Designing a minibinder against an ester cyclase

A tryptophan on one of the target's strands offered a broad aromatic face to any binder settling on this site. The target was an ester cyclase, or possibly one domain of it, and the binder was an 81-residue miniprotein. All structures here were computed, and every verdict on binding came from a prediction about the interface, with nothing measured.

Target sequence: MNPGLHPSKVTAQFEPLIAAFPDWHWEIRNLTIEGDYLALHLRVTGTHRGTFQGVEPTGCRVTTSQFTLYHLVDGKFADVWDLVDTNSVIEQIEQGKAVL

Starting binder sequence: MKKFIELTVDELEEEADIDLEEDDDGLEVTIEYEDEDGEEHTAYLTYDKERVTLDIDANPPYRMMLPMLLIEALANFLKRR

A model of the two together, with the target as the first chain:
Amino acid sequence: MNPGLHPSKVTAQFEPLIAAFPDWHWEIRNLTIEGDYLALHLRVTGTHRGTFQGVEPTGCRVTTSQFTLYHLVDGKFADVWDLVDTNSVIEQIEQGKAVL
Amino acid sequence: MKKFIELTVDELEEEADIDLEEDDDGLEVTIEYEDEDGEEHTAYLTYDKERVTLDIDANPPYRMMLPMLLIEALANFLKRR
């Protein structure tokens, strides 16, 4: 298993997403806990209000998936593995630009 | 040049007002945090019958950080079952 990220690094990784989608919303779709690991399947939504990967704000609503695995040590998250389907986000905001 | 210094998730946990209510069937977590500009940030989680809700009323960066605290509380609750 690859080493996860410390929680502080995960927060920094998501700052550009939150800046571009300030209303970024998480909905937990599926949740599994086994031993000291928590796995989440999340539906995430947001409104494109800031520049994201070179695409200027479009006002489009986006919906994508996130999978997160947490490792719990002594009641605290010690490692986090995240996958956000940002390719889907880019496709949606690019399509929003084309539908003027 | 001034540098904005953000709280870590652990420091936020120490400074926020966190309230947990639990019973055999569920968990309710409320977090309230006032930042240095005087703005209120809130986060709310319910867990009942395997259904989870999240309600985050916060601005970045706290909009990202507060859910992690909620989910941590949920993970600890589920492990104790």
């Amino acid at each position: 298993m690859n080493p996860g990220l410390h929680p502080s690094k995960v927060t920094a990784q998501f700052e550009p997403l939150i800046a571009a989608f300030p209303d970024w919303h998480w909905e937990i779709r599926n949740l599994t806990i086994e031993g000291d690991y928590l796995a989440l399947h999340l539906r995430v939504t947001g409104t494109h209000r800031g520049t994201f990967q070179g695409v200027e704000p479009t006002g489009c609503r986006v919906t994508t998936s996130q999978f997160t695995l947490y490792h719990l040590v002594d009641g605290k998250f010690a490692d986090v593995w995240d996958l956000v389907d940002t390719n889907s986000v880019i496709e949606q905001i690019e399509q929003g630009k084309a539908v003027l | 040049m001034k540098k904005f210094i953000e709280l870590t998730v652990d420091e936020l946990e120490e400074e926020a007002d966190i309230d947990l209510e639990e019973d055999d069937d569920g968990l309710e977590v409320t977090i309230e945090y006032e930042d240095e500009d005087g703005e209120e940030h809130t986060a709310y989680l319910t867990y009942d019958k395997e259904r989870v809700t999240l309600d985050i009323d916060a601005n970045p960066p706290y909009r990202m950080m507060l859910p992690m605290l909620l989910i941590e509380a949920l993970a600890n609750f589920l492990k104790r079952r």

That tryptophan, Trp26, belonged to a hydrophobic surface that ran from the target's helical residues Phe14 and Ile18 across strands bearing Ile28, Leu38, Leu40, Tyr70 and Phe77. The binder laid its second helix along this surface, with its fourth strand alongside, while Asp10 and Glu13 of its first helix formed salt bridges with the target's Lys76. Each trial altered the running best, initially this starting design, and was compared with it.

Trial 1, V52L/A75L, was predicted to impair binding severely. The binder's Val52 had rested on the target's Ile28, and its Ala75 had fitted against the target's Leu38, Leu72 and Phe77. With both enlarged, the binder could not be placed reliably. Crowding was a plausible cause, though either leucine could have been responsible.

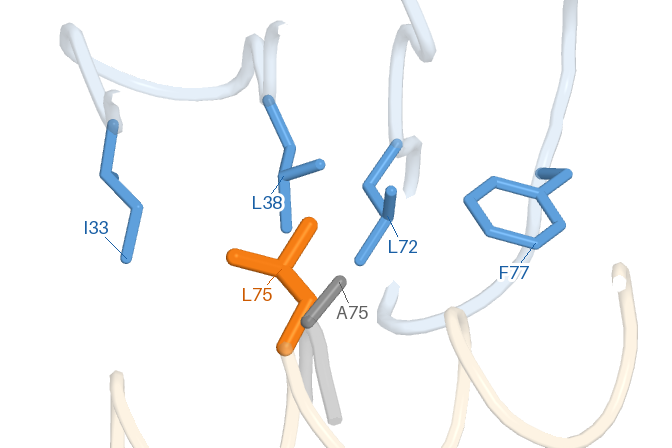
A75L is shown with the target's Ile33, Leu38, Leu72 and Phe77, the old side chain in gray, the new one in orange and target residues in blue. Throughout, dashed lines are the polar contacts of just the one model drawn; the text counts only contacts that most of the models share.

In trial 2, P60G/L78Q scored far below the starting design. The binder's Pro60 had lain against the target's Ile18, which glycine hardly reached. At the other end of the helix, Leu78 had covered the target's Leu31 and Ile33, whereas glutamine kept only Ile33. Both changes withdrew nonpolar surface from nonpolar partners, which may explain the loss.

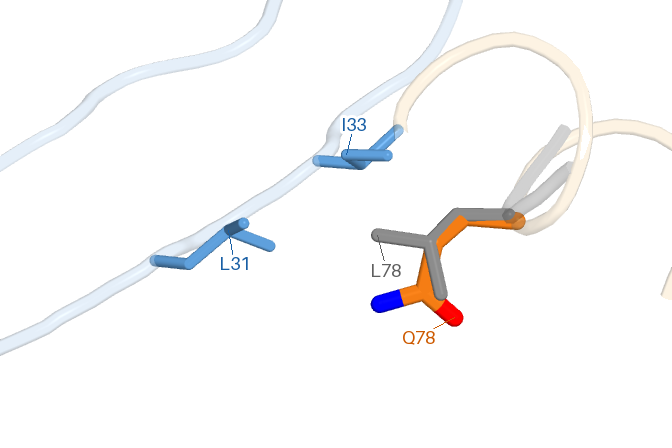
L78Q is shown with the target's Leu31 and Ile33.

Trial 3 combined I5K/D23N/P67K/I71F and was predicted to improve binding. Binder positions 5 and 23 made no lasting target contact before or after. Lys67 kept the proline's contact with the target's Trp26 and added a hydrogen bond to its Tyr70. Phe71 retained the isoleucine's target partners, Leu40, Tyr70 and Phe77, and also reached Ile28 and Leu42. The new hydrogen bond and fuller packing were both candidates for the gain, and all four changes entered the running best.

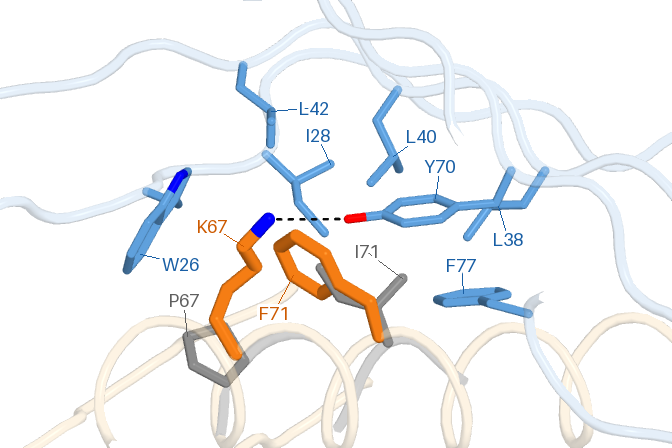
I71F and P67K are shown with the target's Trp26, Ile28, Leu40, Leu42, Tyr70 and Phe77.

For L54Y/L78I, in trial 4, the predicted effect was negative. The binder's Leu54 had only grazed the target's Trp26, while tyrosine packed against it and hydrogen-bonded to its backbone. Ile78 kept the leucine's target partners, Leu31 and Ile33. The costs appeared elsewhere, as the binder's Phe71 lost the target's Leu42 and its Glu72 lost a salt bridge to the target's Lys76. A new hydrogen bond was no guarantee of a better interface.

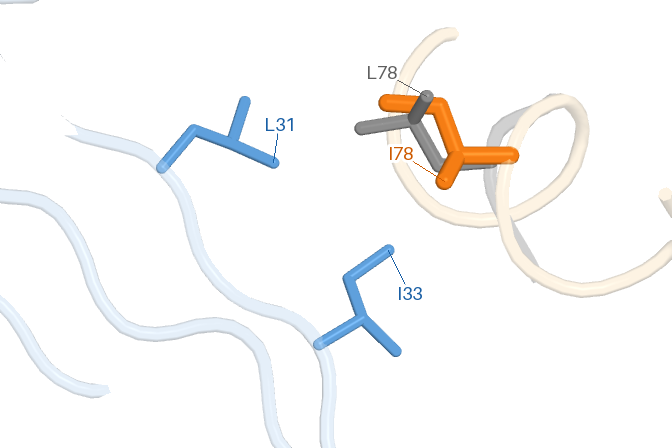
L78I is shown with the target's Leu31 and Ile33.

R51G/F71L, in trial 5, was predicted to leave binding about the same and was not kept. Neither residue at binder position 51 engaged the target steadily. Leu71 held the target's Leu40, Tyr70 and Phe77 but gave up Leu42 and Ile28, the latter now met by the binder's Leu54. An aromatic ring at position 71 therefore seemed optional.

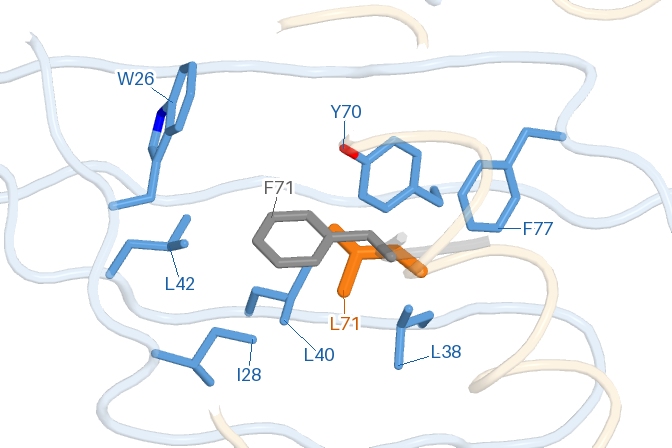
F71L is shown with the target's Ile28, Leu40, Leu42, Tyr70 and Phe77.

Trial 6, K67W/M68N/E72I/N76Y, was expected to hurt badly, and it yielded no dependable binding arrangement. In the running best, the binder's Lys67 had hydrogen-bonded to the target's Tyr70, its Glu72 to the backbone of the target's Phe77, and its Asn76 to the backbone of the target's Gly75. Its Met68 had made only glancing contacts. With so much replaced at once, no single change could be blamed.

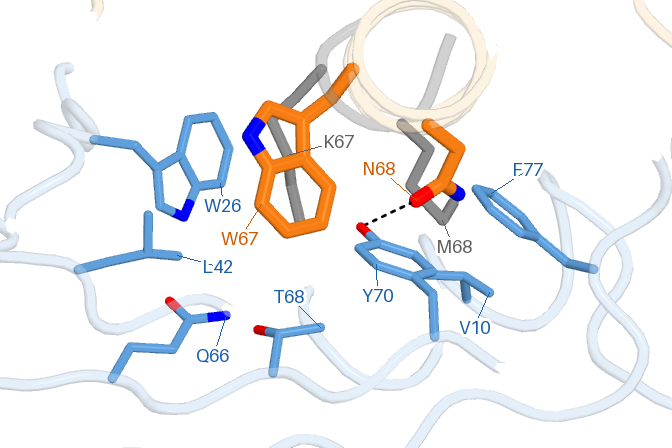
K67W and M68N are shown with the target's Val10, Trp26, Tyr70 and Phe77.

With E13F/P60L/R63Y/A75L, trial 7 scored far below the running best. The binder's Phe13 gave up the salt bridge to the target's Lys76, and Leu60 lost the target's Pro22. The binder's Arg63 had hydrogen-bonded to the backbone of the target's Trp24, which tyrosine did not. Leu75 traded the target's Leu38 for Ile33, and the whole binder shifted. As in trial 1, this suggested little spare room around the binder's alanine.

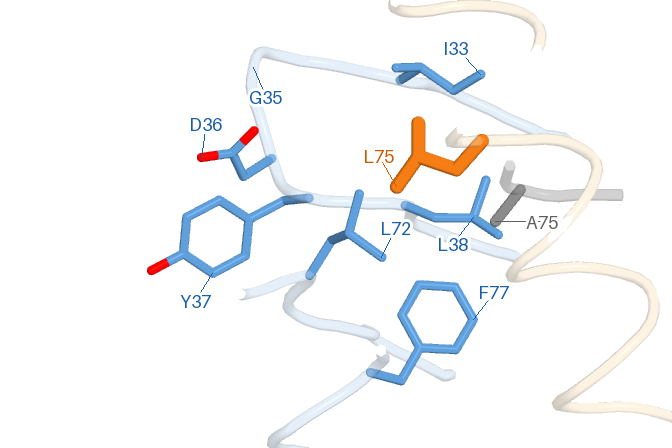
A75L is shown with the target's Ile33, Leu38, Leu72 and Phe77.

In trial 8, E72D/A75E was predicted to diminish binding sharply, and no trustworthy complex emerged. Aspartate shortened the binder side chain that had reached the target's Lys76 and Phe77. Glutamate put a charge where the binder's Ala75 had sat among hydrophobic side chains. Burying a carboxylate is usually costly, although the two effects could not be separated.

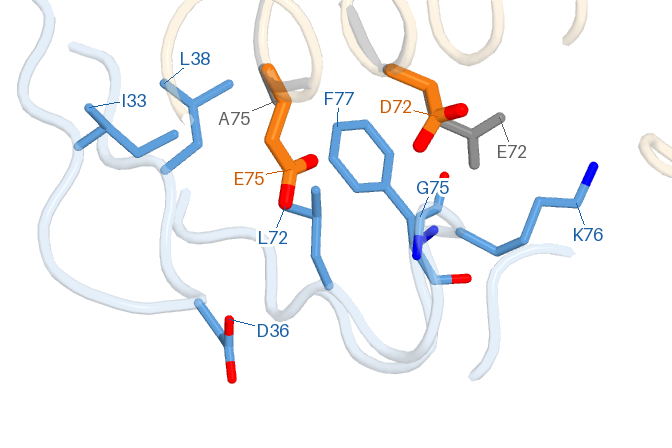
A75E and E72D are shown with the target's Leu38, Leu72, Lys76 and Phe77, with the variant laid onto the earlier design's pose.

Trial 9 introduced P60W/E72Y, and the predicted effect was negative. The binder's Trp60 spread over the target's Thr11, Phe14 and Ile18 but left Pro22. Tyr72 still lay against the target's Lys76 and Phe77, but without the salt bridge, and its hydrogen bond went to the backbone of Gly75 instead of Phe77. The binder's Ala75 also lost the target's Phe77, hinting that the added bulk disturbed the seating of the helix.

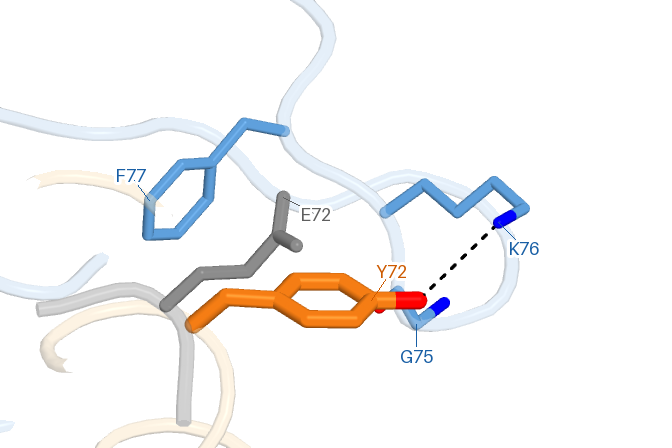
E72Y is shown with the target's Gly75, Lys76 and Phe77.

M68R/E72D/N76A/L78M, in trial 10, was expected to hurt greatly, with the binder's position left uncertain. Arginine brought charge to where the binder's Met68 had brushed the target's Pro7, Val10 and Phe77. Alanine removed the binder amide that had bonded to the target's Gly75, and methionine replaced the leucine covering the target's Leu31 and Ile33. E72D recurred, again in company that obscured its role.

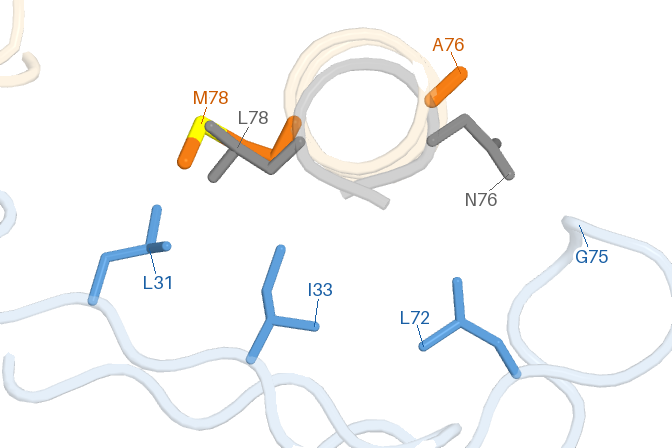
L78M and N76A are shown with the target's Leu31, Ile33, Leu72 and Gly75.

Trial 11, R63I/E72D, was predicted to impair binding heavily. The binder's Ile63 still touched the target's Trp26 but lost Asp23 and the hydrogen bond to the Trp24 backbone. Asp72 kept the hydrogen bond to the target's Phe77 but made no salt bridge with its Lys76. Polar attachments at two well-separated points on the helix had gone together, which may account for the size of the drop.

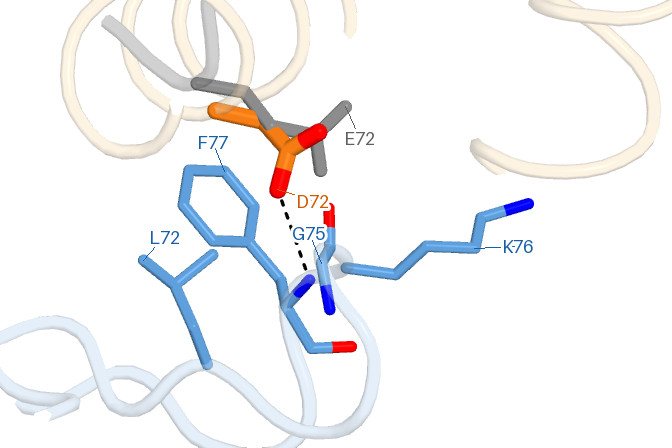
E72D is shown with the target's Leu72, Gly75, Lys76 and Phe77.

In trial 12, P60A/F71I/E72N/K79R scored level with the running best, which stayed in place. The binder's Ala60 lost the target's Pro22, and Ile71 lost its Ile28 and Leu42. In return, Asn72 hydrogen-bonded to the target backbone at both Gly75 and Phe77, while Arg79 kept the lysine's salt bridge to the target's Asp36 and added packing on Ile33. A negative charge at binder position 72 was apparently dispensable in this combination.

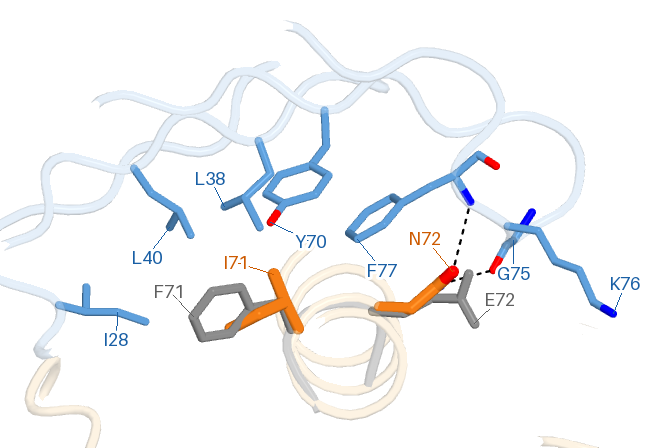
F71I and E72N are shown with the target's Ile28, Leu40, Tyr70, Gly75, Lys76 and Phe77.

I56E/E72Q, in trial 13, was predicted to diminish binding. The binder's Ile56 had packed against the target's Trp26, whereas glutamate only skimmed His25. Gln72 preserved the hydrogen bond to the target's Phe77, but both this position and the binder's Asp10 lost their salt bridges to the target's Lys76. Uncovering the tryptophan or loosening the hold on the lysine could each have contributed.

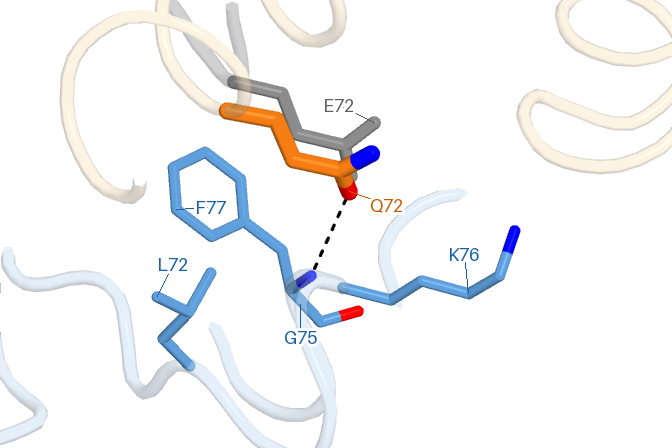
E72Q is shown with the target's Leu72, Gly75, Lys76 and Phe77.

Trial 14, R63L/N76D, was expected to hurt. The binder's Leu63 packed on the target's Ile18 and Trp26, but its side chain could not hydrogen-bond to the Trp24 backbone. The binder's Asp76 lost touch with the target's Gly75. Asparagine can donate a hydrogen bond to a backbone carbonyl and aspartate normally cannot, so the likely cost was the removal of donors at both positions.

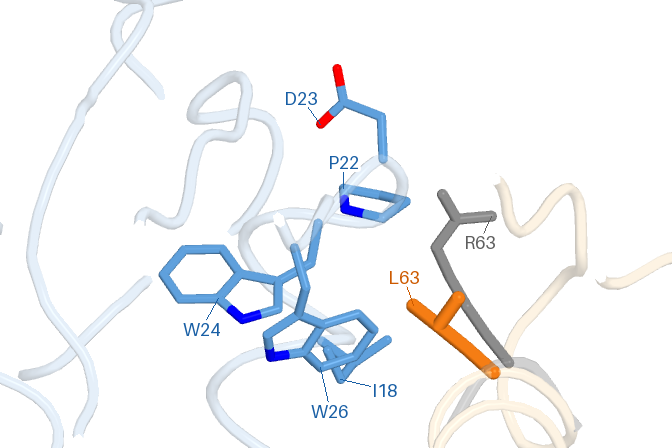
R63L is shown with the target's Ile18, Pro22, Asp23, Trp24 and Trp26.

For I56Y/P60A/M64L/F71Y, in trial 15, the predicted effect was strongly negative. The binder's Tyr56 made only marginal contact with the target's Trp26, and Ala60 had no steady partner. Leu64 kept the methionine's contacts and added the target's Val10. Tyr71 lost the target's Leu42 and brought a hydroxyl into largely nonpolar surroundings, a possible penalty that this combination did not isolate.

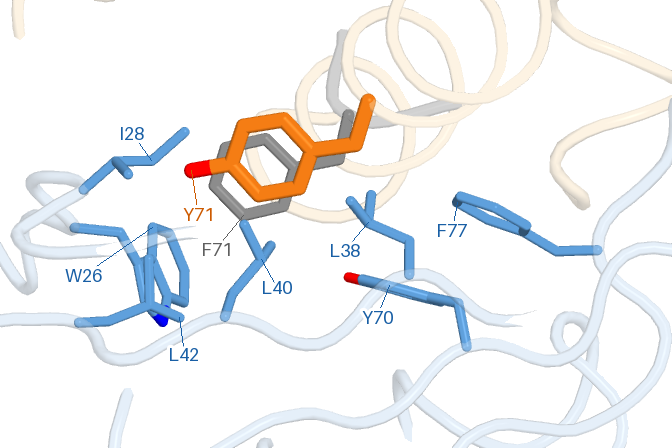
F71Y is shown with the target's Ile28, Leu40, Leu42, Tyr70 and Phe77.

In trial 16, M64V/M65A was predicted to boost binding. Although smaller, the binder's Val64 kept the methionine's target partners, Thr11, Phe14 and Trp26, and added Val10 and Ile18. Position 65 stayed at the fringe, just brushing the target's Thr11. The binder's Phe4 now settled on the target's Thr11, Glu15 and Ile18, so trimming the methionines may have allowed a closer fit. The pair joined the running best, even though the binder's Glu72 had lost its salt bridge.

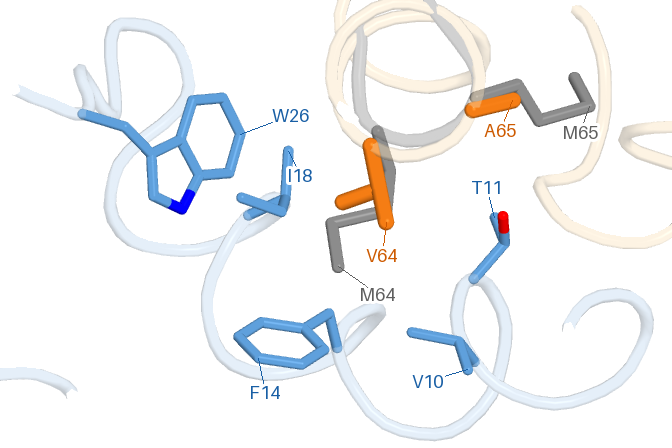
M64V and M65A are shown with the target's Val10, Thr11, Phe14, Ile18 and Trp26.

Trial 17, F4H/E13Y, had a roughly neutral predicted effect and was set aside. The binder's His4 lost the packing that phenylalanine had just acquired, and Tyr13 lay against the target's Lys76 in place of a salt bridge. The tie suggested that neither original contact was essential, and that Phe4 alone was unlikely to explain the preceding gain.

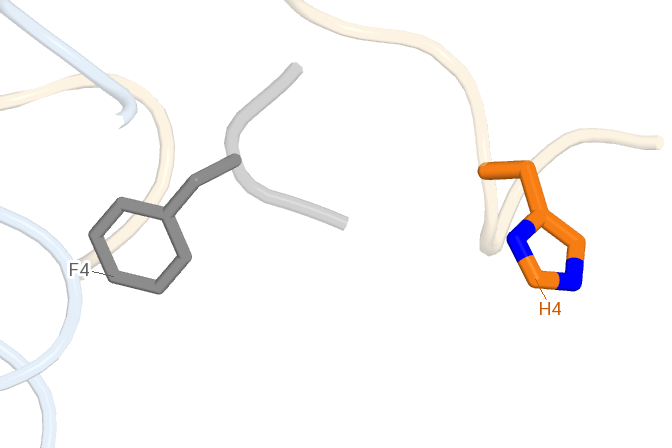
F4H is shown with the old binder laid onto the new pose and no target residue close enough to be drawn.

E13D/E72Q, in trial 18, scored about the same as the running best and was not adopted. The binder's Asp13 maintained the salt bridge to the target's Lys76, and Gln72 reproduced the glutamate's packing and its hydrogen bond to the target's Phe77. This cast suspicion on I56E in trial 13, though the running best had changed since then.

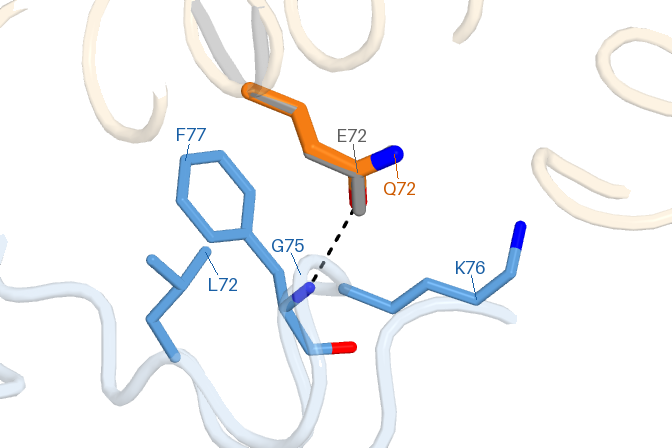
E72Q is shown with the target's Leu72, Gly75, Lys76 and Phe77.

Trial 19, T8D/H41N, was predicted to improve binding, and both changes were kept. The binder's Thr8 had packed on the target's Ser8, which aspartate scarcely touched, and binder position 41 had no steady target contact in either form. The contacts did not explain this gain.

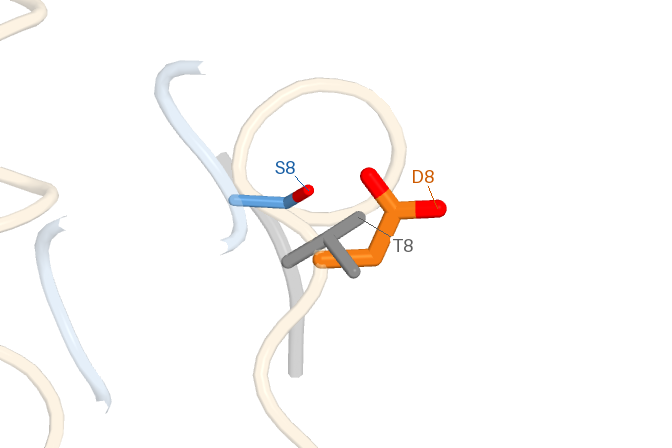
T8D is shown with the target's Ser8.

That variant was the best design overall. It carried I5K/T8D/D23N/H41N/M64V/M65A/P67K/I71F, and its confidently modelled interface scored far above that of the start.

Final binder sequence: MKKFKELDVDELEEEADIDLEENDDGLEVTIEYEDEDGEENTAYLTYDKERVTLDIDANPPYRVALKMLLFEALANFLKRR

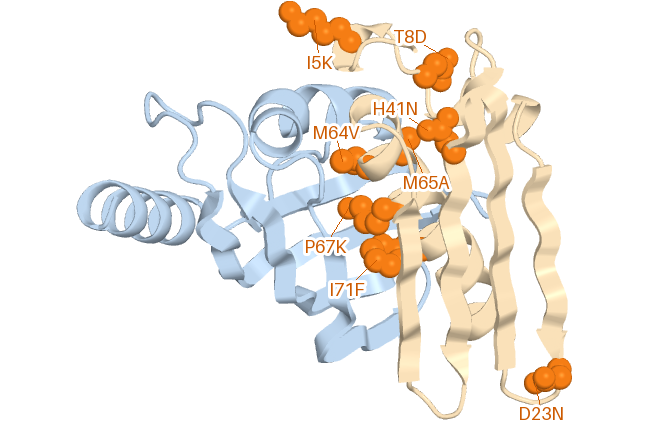
The whole final complex is shown with the target in pale blue, the binder in pale orange and side chains that differ from the start as orange spheres.

For this target, the predictions favored a helix with closely fitted hydrophobic side chains. Binder position 64 suited a compact valine against the target's Phe14, Ile18 and Trp26, with Ile56 also covering that tryptophan. Position 71 accepted phenylalanine, leucine or isoleucine over the target's Leu40, Tyr70 and Phe77. Position 75 did best as alanine, and position 78 as leucine against the target's Leu31 and Ile33.

Around this core, the predictions favored hydrogen bonds from the binder's Arg63 to the target's Trp24 backbone, Lys67 to the target's Tyr70, and Asn76 to the target's Gly75 backbone. Binder position 72 tolerated glutamate, glutamine or asparagine bonded to the target's Phe77 backbone. At the edges, the binder's Asp10 and Glu13 paired with the target's Lys76, though the latter bridge seemed replaceable, and a basic residue at 79 paired with the target's Asp36.

Since changes always came in groups, the warnings are inferences. The predictions argued against bulk or charge at binder position 75, aspartate or bulky hydrophobic residues at 72, loss of the hydrogen-bonding side chains at 63 and 76, and added polarity at 56, 71 or 78.